An isoleucine at the end of a helix, just before a short loop, marks this binding site on a Sel1 repeat-containing protein from Brucellaceae. The sequence shown may be one domain of that protein, and the binder is a nanobody.

Target sequence: MVQSQSLLQRDKPATQDRILLELGLKYAIGRDCEIDVVEAHKWLNIAAIRGNQKAARMRNQVAATMSKSELAAALRGARDWMNAH

Starting nanobody: QVQLVETGGGLVQAGGSLRLSCVASGGNFIPLTAGWFRQAPGKERDFVAGIFVADGVTYYQDSVKGRFTISRDNAKNTVYLQMNSLKPEDTAVYYCKALGSNLANPNLWVIVWGRGTLVTVSS

A model of the two together, with the target as the first chain:
């Protein structure tokens, strides 16, 4: 269940940035979901591109655990999300 | 083979405190994230607290905010859960879980669970 994603479309930019970091953390820790490094990297990367330096460091750490295909999927997901939002 | 070992569980009166420890051993394990989960009798395993080990960013289940604190000591490869103001409903087996790299290979990661430590809070 991914209830947090529906909130991203309604929130102000600063609140959206905090939610992006929290989504990345959720998937990296496995809170109420299975751990998913592709989703974790995607959301941390979006937060990092928007200026969150802590998210950038976490994204790089998550990336170090990922295969090339996982990383490609995460990068595509982040690009698709940012283009639609 | 990486193993996580929880210690610090036991019997405590309501209002008391316990500190749980989770130590990683058995190889080159560089933790990325760690978390505490708990399972009460007859219930599913629930998230309690989590931490990004390098940066210290934390997240807590609402029912434990202000009472429980997750922390780490990277030099000891240990993650802690300080539990204060304990209530009978905190009674559960507490499990440590970690995501990290088990080698210097940047494309290899593992998820590891501990065996759990029992916390009993009596009224």
């Amino acid at each position: 269940m991914v209830q947090s994603q529906s909130l991203l479309q309604r929130d102000k930019p600063a609140t959206q940035d905090r939610i992006l970091l929290e989504l990345g953390l959720k998937y990296a820790i496995g809170r109420d979901c299975e751990i998913d490094v592709v989703e974790a990297h995607k959301w941390l990367n979006i937060a990092a591109i928007r200026g969150n330096q802590k998210a950038a460091r976490m994204r790089n750490q998550v990336a170090a655990t990922m295969s090339k295909s996982e990383l490609a999927a995460a990068l595509r997901g982040a690009r698709d999300w940012m283009n639609a939002h | 083979q990486v193993q996580l070992v929880e210690t610090g569980g036991g019997l405590v009166q309501a209002g008391g405190s316990l500190r749980l420890s989770c130590v990683a051993s058995g190889g080159n394990f560089i933790p990325l994230t760690a978390g505490w989960f708990r399972q009460a009798p007859g219930k599913e395993r629930d998230f309690v607290a989590g931490i990004f080990v390098a940066d210290g960013v934390t997240y807590y289940q609402d029912s434990v905010k202000g009472r429980f604190t997750i922390s780490r000591d990277n030099a000891k490869n240990t993650v802690y859960l300080q539990m204060n103001s304990l209530k009978p409903e905190d009674t559960a087996v507490y499990y440590c879980k970690a995501l990290g790299s088990n080698l210097a290979n940047p494309n290899l990661w593992v998820i590891v669970w501990g065996r759990g430590t029992l916390v009993t809070v009596s009224s």

Numbering runs sequentially along each chain and follows no antibody scheme. All structures and effects here are computed predictions, and real binding may differ.

## Step 1: Asn107 and Leu108

Problem: What happens with glycine in place of Asn107 and valine in place of Leu108, in the binder's CDR3?

Solution: The pair is expected to help and enters the working design. Asn107 only grazes target Thr65, and neither new residue makes a lasting contact. Nearby, binder Trp109 leaves target Ile35 and Val37 and hydrogen-bonds to the backbone of Ala64. The loop may settle differently, but neither substitution can be credited alone.

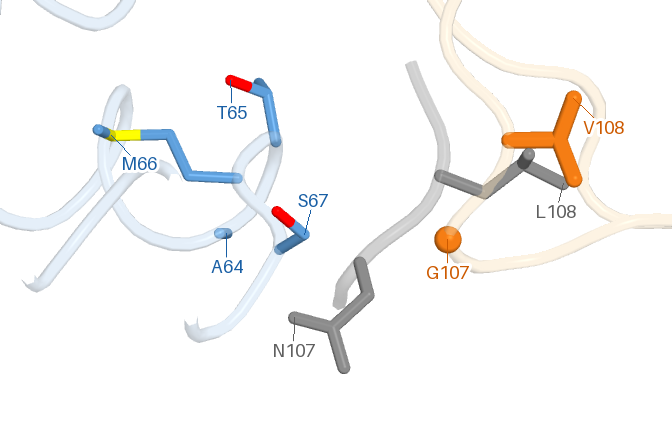
Gly107 and Val108 (orange) replace asparagine and leucine (gray), with target Ala64, Thr65, Met66 and Ser67 in blue. The close-ups each come from a single predicted structure, whose polar contacts are dashed; a bond that most other predictions lack is treated as absent in the text.

## Step 2: Trp109

Problem: How does arginine in place of Trp109 fare in CDR3?

Solution: It is expected to help greatly and is kept. Tryptophan lies against target Ala64 and Thr65. Arginine contacts Val37 and Thr65, moves the backbone hydrogen bond from Ala64 to Thr65, and forms a salt bridge with Glu70. Its long stem and positive tip probably suit this partly nonpolar, partly acidic patch. Binder Lys97 also gains a hydrogen bond to the backbone of target Ile29.

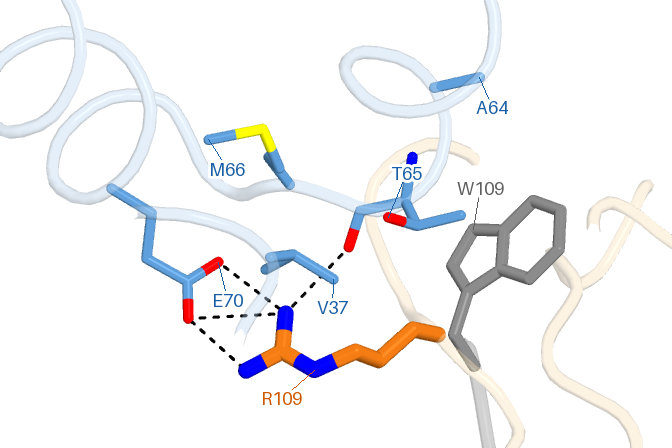
Arginine in place of Trp109, with target Val37, Ala64, Thr65 and Glu70.

## Step 3: Asp55

Problem: What does tyrosine in place of Asp55 do in CDR2?

Solution: Little change is expected, so aspartate stays. The salt bridge to target Arg57 gives way to contacts with Arg57 and Gln61, perhaps an even trade.

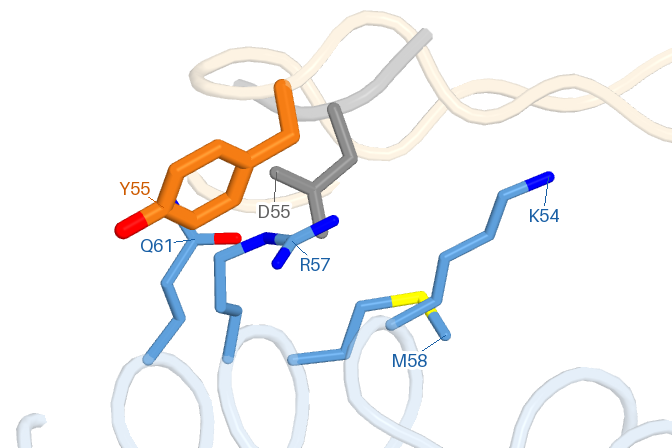
Tyrosine in place of Asp55, with target Arg57 and Gln61.

## Step 4: Gly50

Problem: What follows from leucine in place of Gly50 in CDR2?

Solution: This is expected to hurt badly and is dropped. Glycine just brushes target Ile29, while leucine rests against Leu25 and Ile29. However, binder Thr33 loses packing with target Ala28 and Ile29, and binder Phe52 with Ala28. The added bulk seems to push its neighbours off the helix.

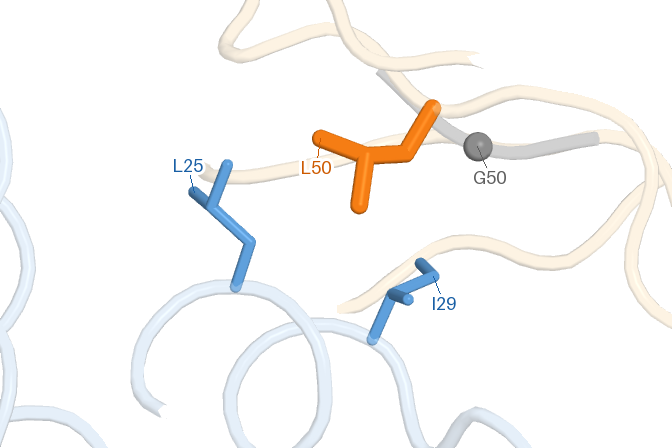
Leucine in place of Gly50, with target Leu25 and Ile29.

## Step 5: Ala34

Problem: What is the effect of valine in place of Ala34 in CDR1?

Solution: Valine is expected to help and joins the working design. Neither residue consistently touches the target, so the contacts do not explain the gain.

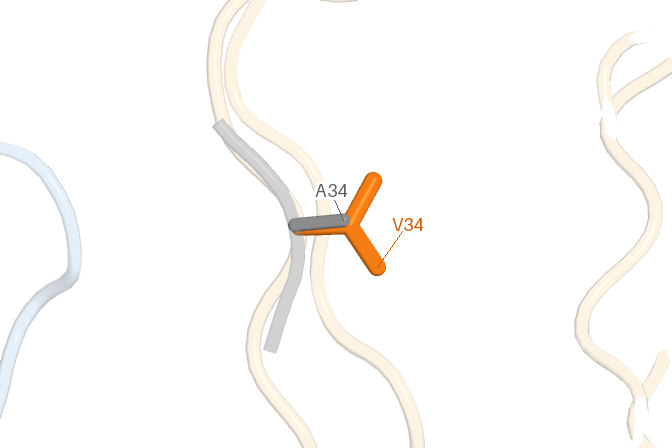
Valine in place of Ala34, with no target residue close enough to draw.

## Step 6: Gly100

Problem: How does asparagine in place of Gly100 fare in CDR3?

Solution: It is expected to be neutral, and glycine remains. Only a faint contact with target Thr65 disappears, and the amide finds no steady partner on the target.

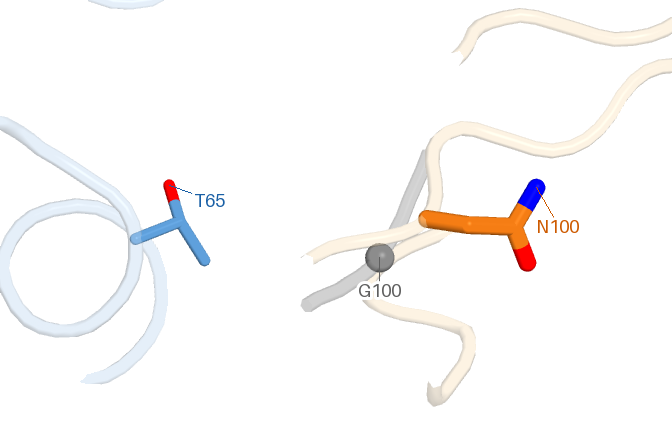
Asparagine in place of Gly100, with target Thr65.

## Step 7: Gly35

Problem: What happens with proline in place of Gly35 in CDR1?

Solution: Proline is expected to hurt severely and is discarded. It meets target Ile29 more fully than glycine does, but packing is lost between binder Thr33 and target Ala28, and between binder Phe52 and target Val62. Its rigid ring, which also removes a backbone hydrogen-bond donor, may distort this part of the binder.

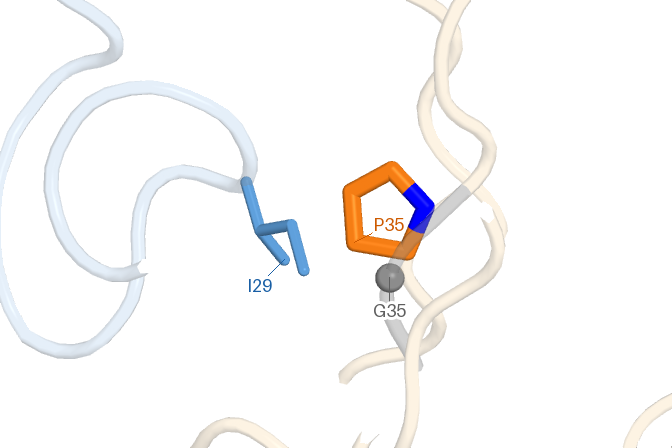
Proline in place of Gly35, with target Ile29.

## Step 8: Gly50

Problem: What does tyrosine in place of Gly50 do in CDR2?

Solution: It is expected to hurt greatly, so glycine stays. Tyrosine increases contact with target Ile29, but binder Thr33 loses its packing against Ala28 and Ile29 and its hydrogen bond to the Ala28 backbone. New contacts elsewhere, with target Gln61 and Thr65, do not compensate. Together with leucine, this suggests there is little room at position 50.

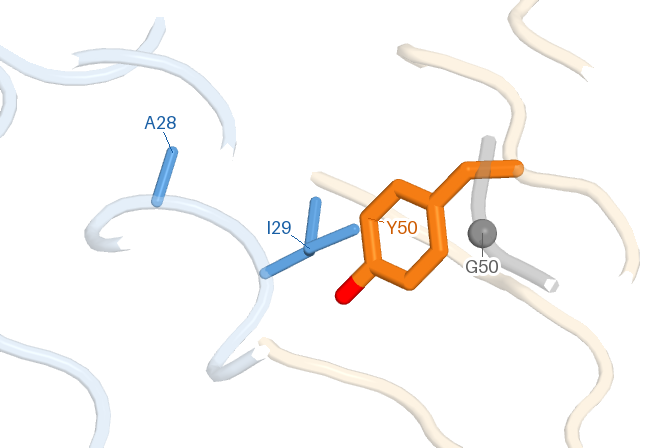
Tyrosine in place of Gly50, with target Ala28 and Ile29.

## Step 9: Ala54

Problem: What comes of glutamine in place of Ala54 in CDR2?

Solution: No clear effect is expected, and alanine is retained. The longer side chain turns a glancing contact with target Gln61 into a fuller one, apparently of little value.

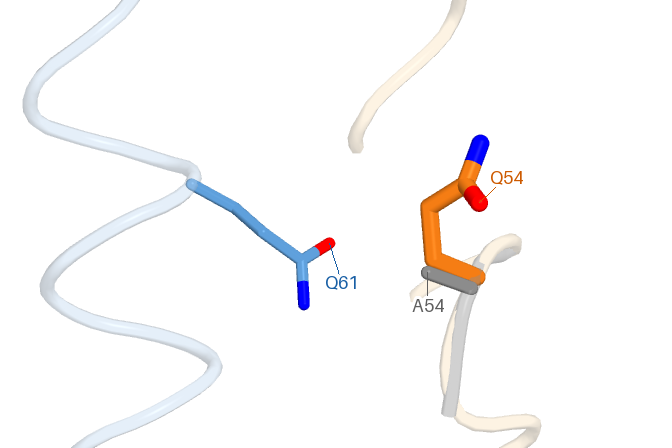
Glutamine in place of Ala54, with target Gln61.

## Step 10: Ile51 and Tyr59

Problem: How do glutamine in place of Ile51 and phenylalanine in place of Tyr59 fare in CDR2?

Solution: Together they are expected to hurt and are left out. Position 51 hardly reaches target Ile29 either way. Without its hydroxyl, residue 59 gives up a hydrogen bond and packing with target Arg31 and meets Leu25 instead. Binder Val57 also loses target Met58. The cost could come from these losses or from making position 51 polar.

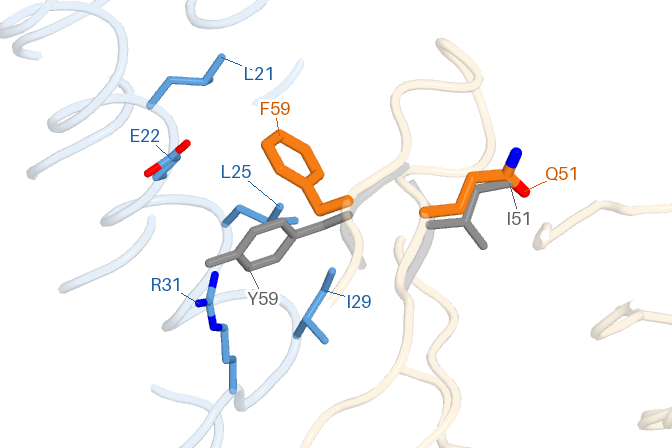
Gln51 and Phe59 replace isoleucine and tyrosine, with target Leu25, Ile29 and Arg31.

## Step 11: Thr33 and Asp55

Problem: What happens with alanine in place of Thr33 in CDR1 and glutamate in place of Asp55 in CDR2?

Solution: The combination is expected to help and is carried forward. Alanine gives up threonine's hydrogen bond to the backbone of target Ala28 and only skims that helix. The longer glutamate keeps the salt bridge to target Arg57 and lies along Lys54, Arg57 and Met58.

Binder Phe52, Lys97 and Leu99 gain contacts with target Gly24, Ile29 and Ala28 respectively, while losses include binder Tyr59's hydrogen bond to target Arg31. Broader packing may outweigh the lost bonds, though each substitution's share is unknown.

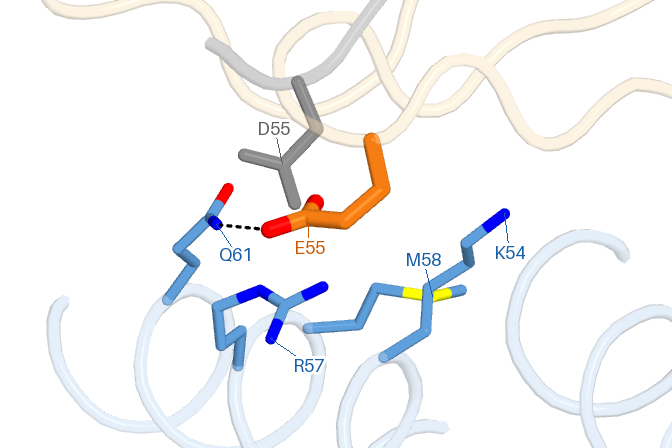
Glutamate in place of Asp55, with target Lys54, Arg57 and Met58.

## Step 12: Gly100 and Ser101

Problem: What do leucine in place of Gly100 and alanine in place of Ser101 do in CDR3?

Solution: They are expected to make little difference, and neither is kept. Both original residues lightly touch target Thr65, and serine also Ala64. Leucine finds no stable contact, while alanine still grazes Thr65. Gains and losses elsewhere appear to balance.

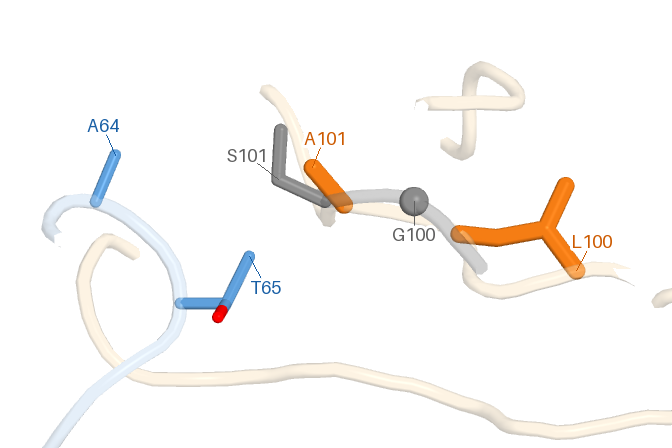
Leu100 and Ala101 replace glycine and serine, with target Ala64 and Thr65.

## Step 13: Ser101 and Asn105

Problem: What follows from alanine in place of Ser101 with arginine in place of Asn105, both in CDR3?

Solution: The expected effect is neutral, so the working design stands. Position 101 stays at the fringe near target Thr65, and neither residue at 105 engages the target.

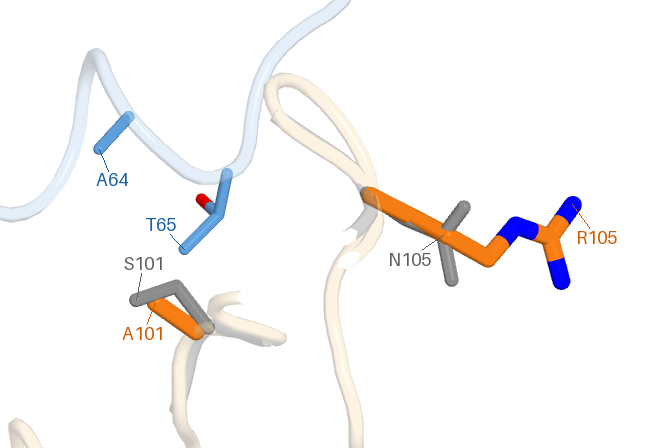
Ala101 and Arg105 replace serine and asparagine, with target Ala64 and Thr65.

## Step 14: Asn105

Problem: What does arginine in place of Asn105 do alone?

Solution: It is expected neither to help nor to hurt, and is set aside. Unlike binder Arg109, this added charge has no steady target partner.

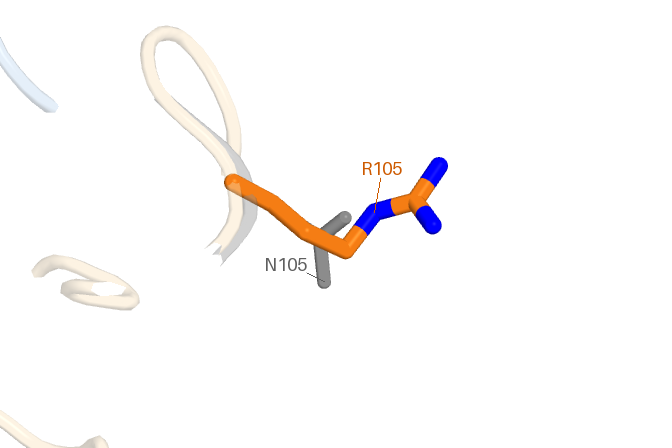
Arginine in place of Asn105, with no target residue close enough to draw.

## Step 15: Ser101

Problem: How does alanine in place of Ser101 fare alone?

Solution: Little change is expected, and serine stays. Its contacts with target Ala64 and Thr65 are marginal, as is alanine's with Thr65, so the hydroxyl probably contributes little.

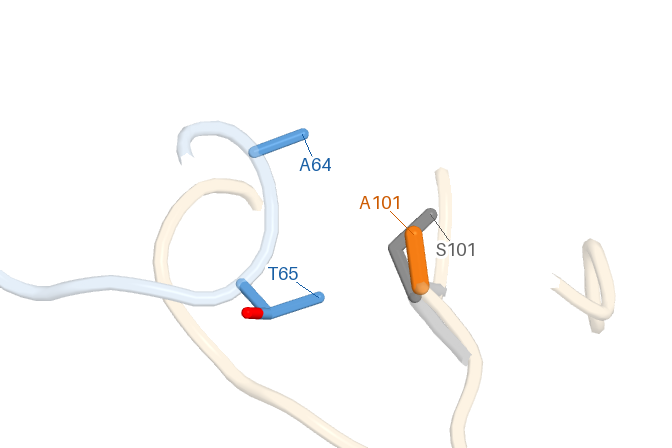
Alanine in place of Ser101, with target Ala64 and Thr65.

## Step 16: Asn28

Problem: What is the effect of serine in place of Asn28 in the binder's CDR1?

Solution: The substitution is expected to be neutral and is not adopted. Neither polar side chain holds a contact with the target.

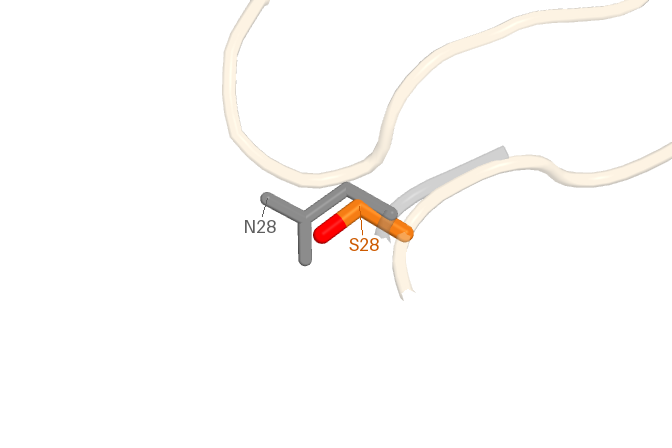
Serine in place of Asn28, with no target residue close enough to draw.

## What the target wants

The best design is the working design from step 11, carrying Ala33, Val34, Glu55, Gly107, Val108 and Arg109. It is predicted to be far better than the start, and its interface is modelled with confidence.

Final nanobody: QVQLVETGGGLVQAGGSLRLSCVASGGNFIPLAVGWFRQAPGKERDFVAGIFVAEGVTYYQDSVKGRFTISRDNAKNTVYLQMNSLKPEDTAVYYCKALGSNLANPGVRVIVWGRGTLVTVSS

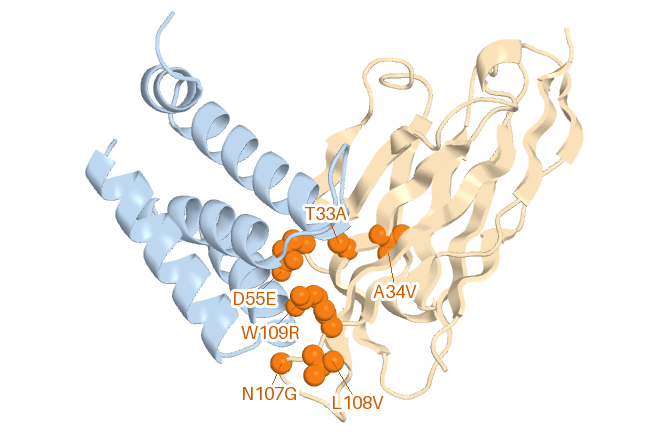
The final complex, with the target pale blue, the binder pale orange and side chains that differ from the start as orange spheres.

The predictions favor a nonpolar centre. Binder Phe52 sits among target Gly24, Leu25, Ala28, Leu44, Met58 and Val62, supported by binder Leu32 and Val57. Binder Lys97, Leu99 and Ile111 cover target Ile35, and the binder's aromatic Phe47 and Tyr59 meet target Arg31. These roles rest on modelled contacts, since none of these positions is varied alone.

Around that centre, the predictions favor long charged side chains with partners in reach. The clearest case is binder Arg109, paired with target Glu70. Binder Glu55 pairs with target Arg57, although tyrosine does about as well as aspartate there, so charge may be optional. Valine is favored at binder position 34 for reasons the contacts do not show, while Ala33 with Glu55, and Gly107 with Val108, are supported only as pairs.

The substitutions tried at binder positions 28, 54, 100, 101 and 105 offer no predicted gain, and Gln51 with Phe59 is disfavored. Above all, the predictions favor leaving room for target Ile29: keep glycine at binder positions 35 and 50, avoiding proline at the first and bulky side chains at the second.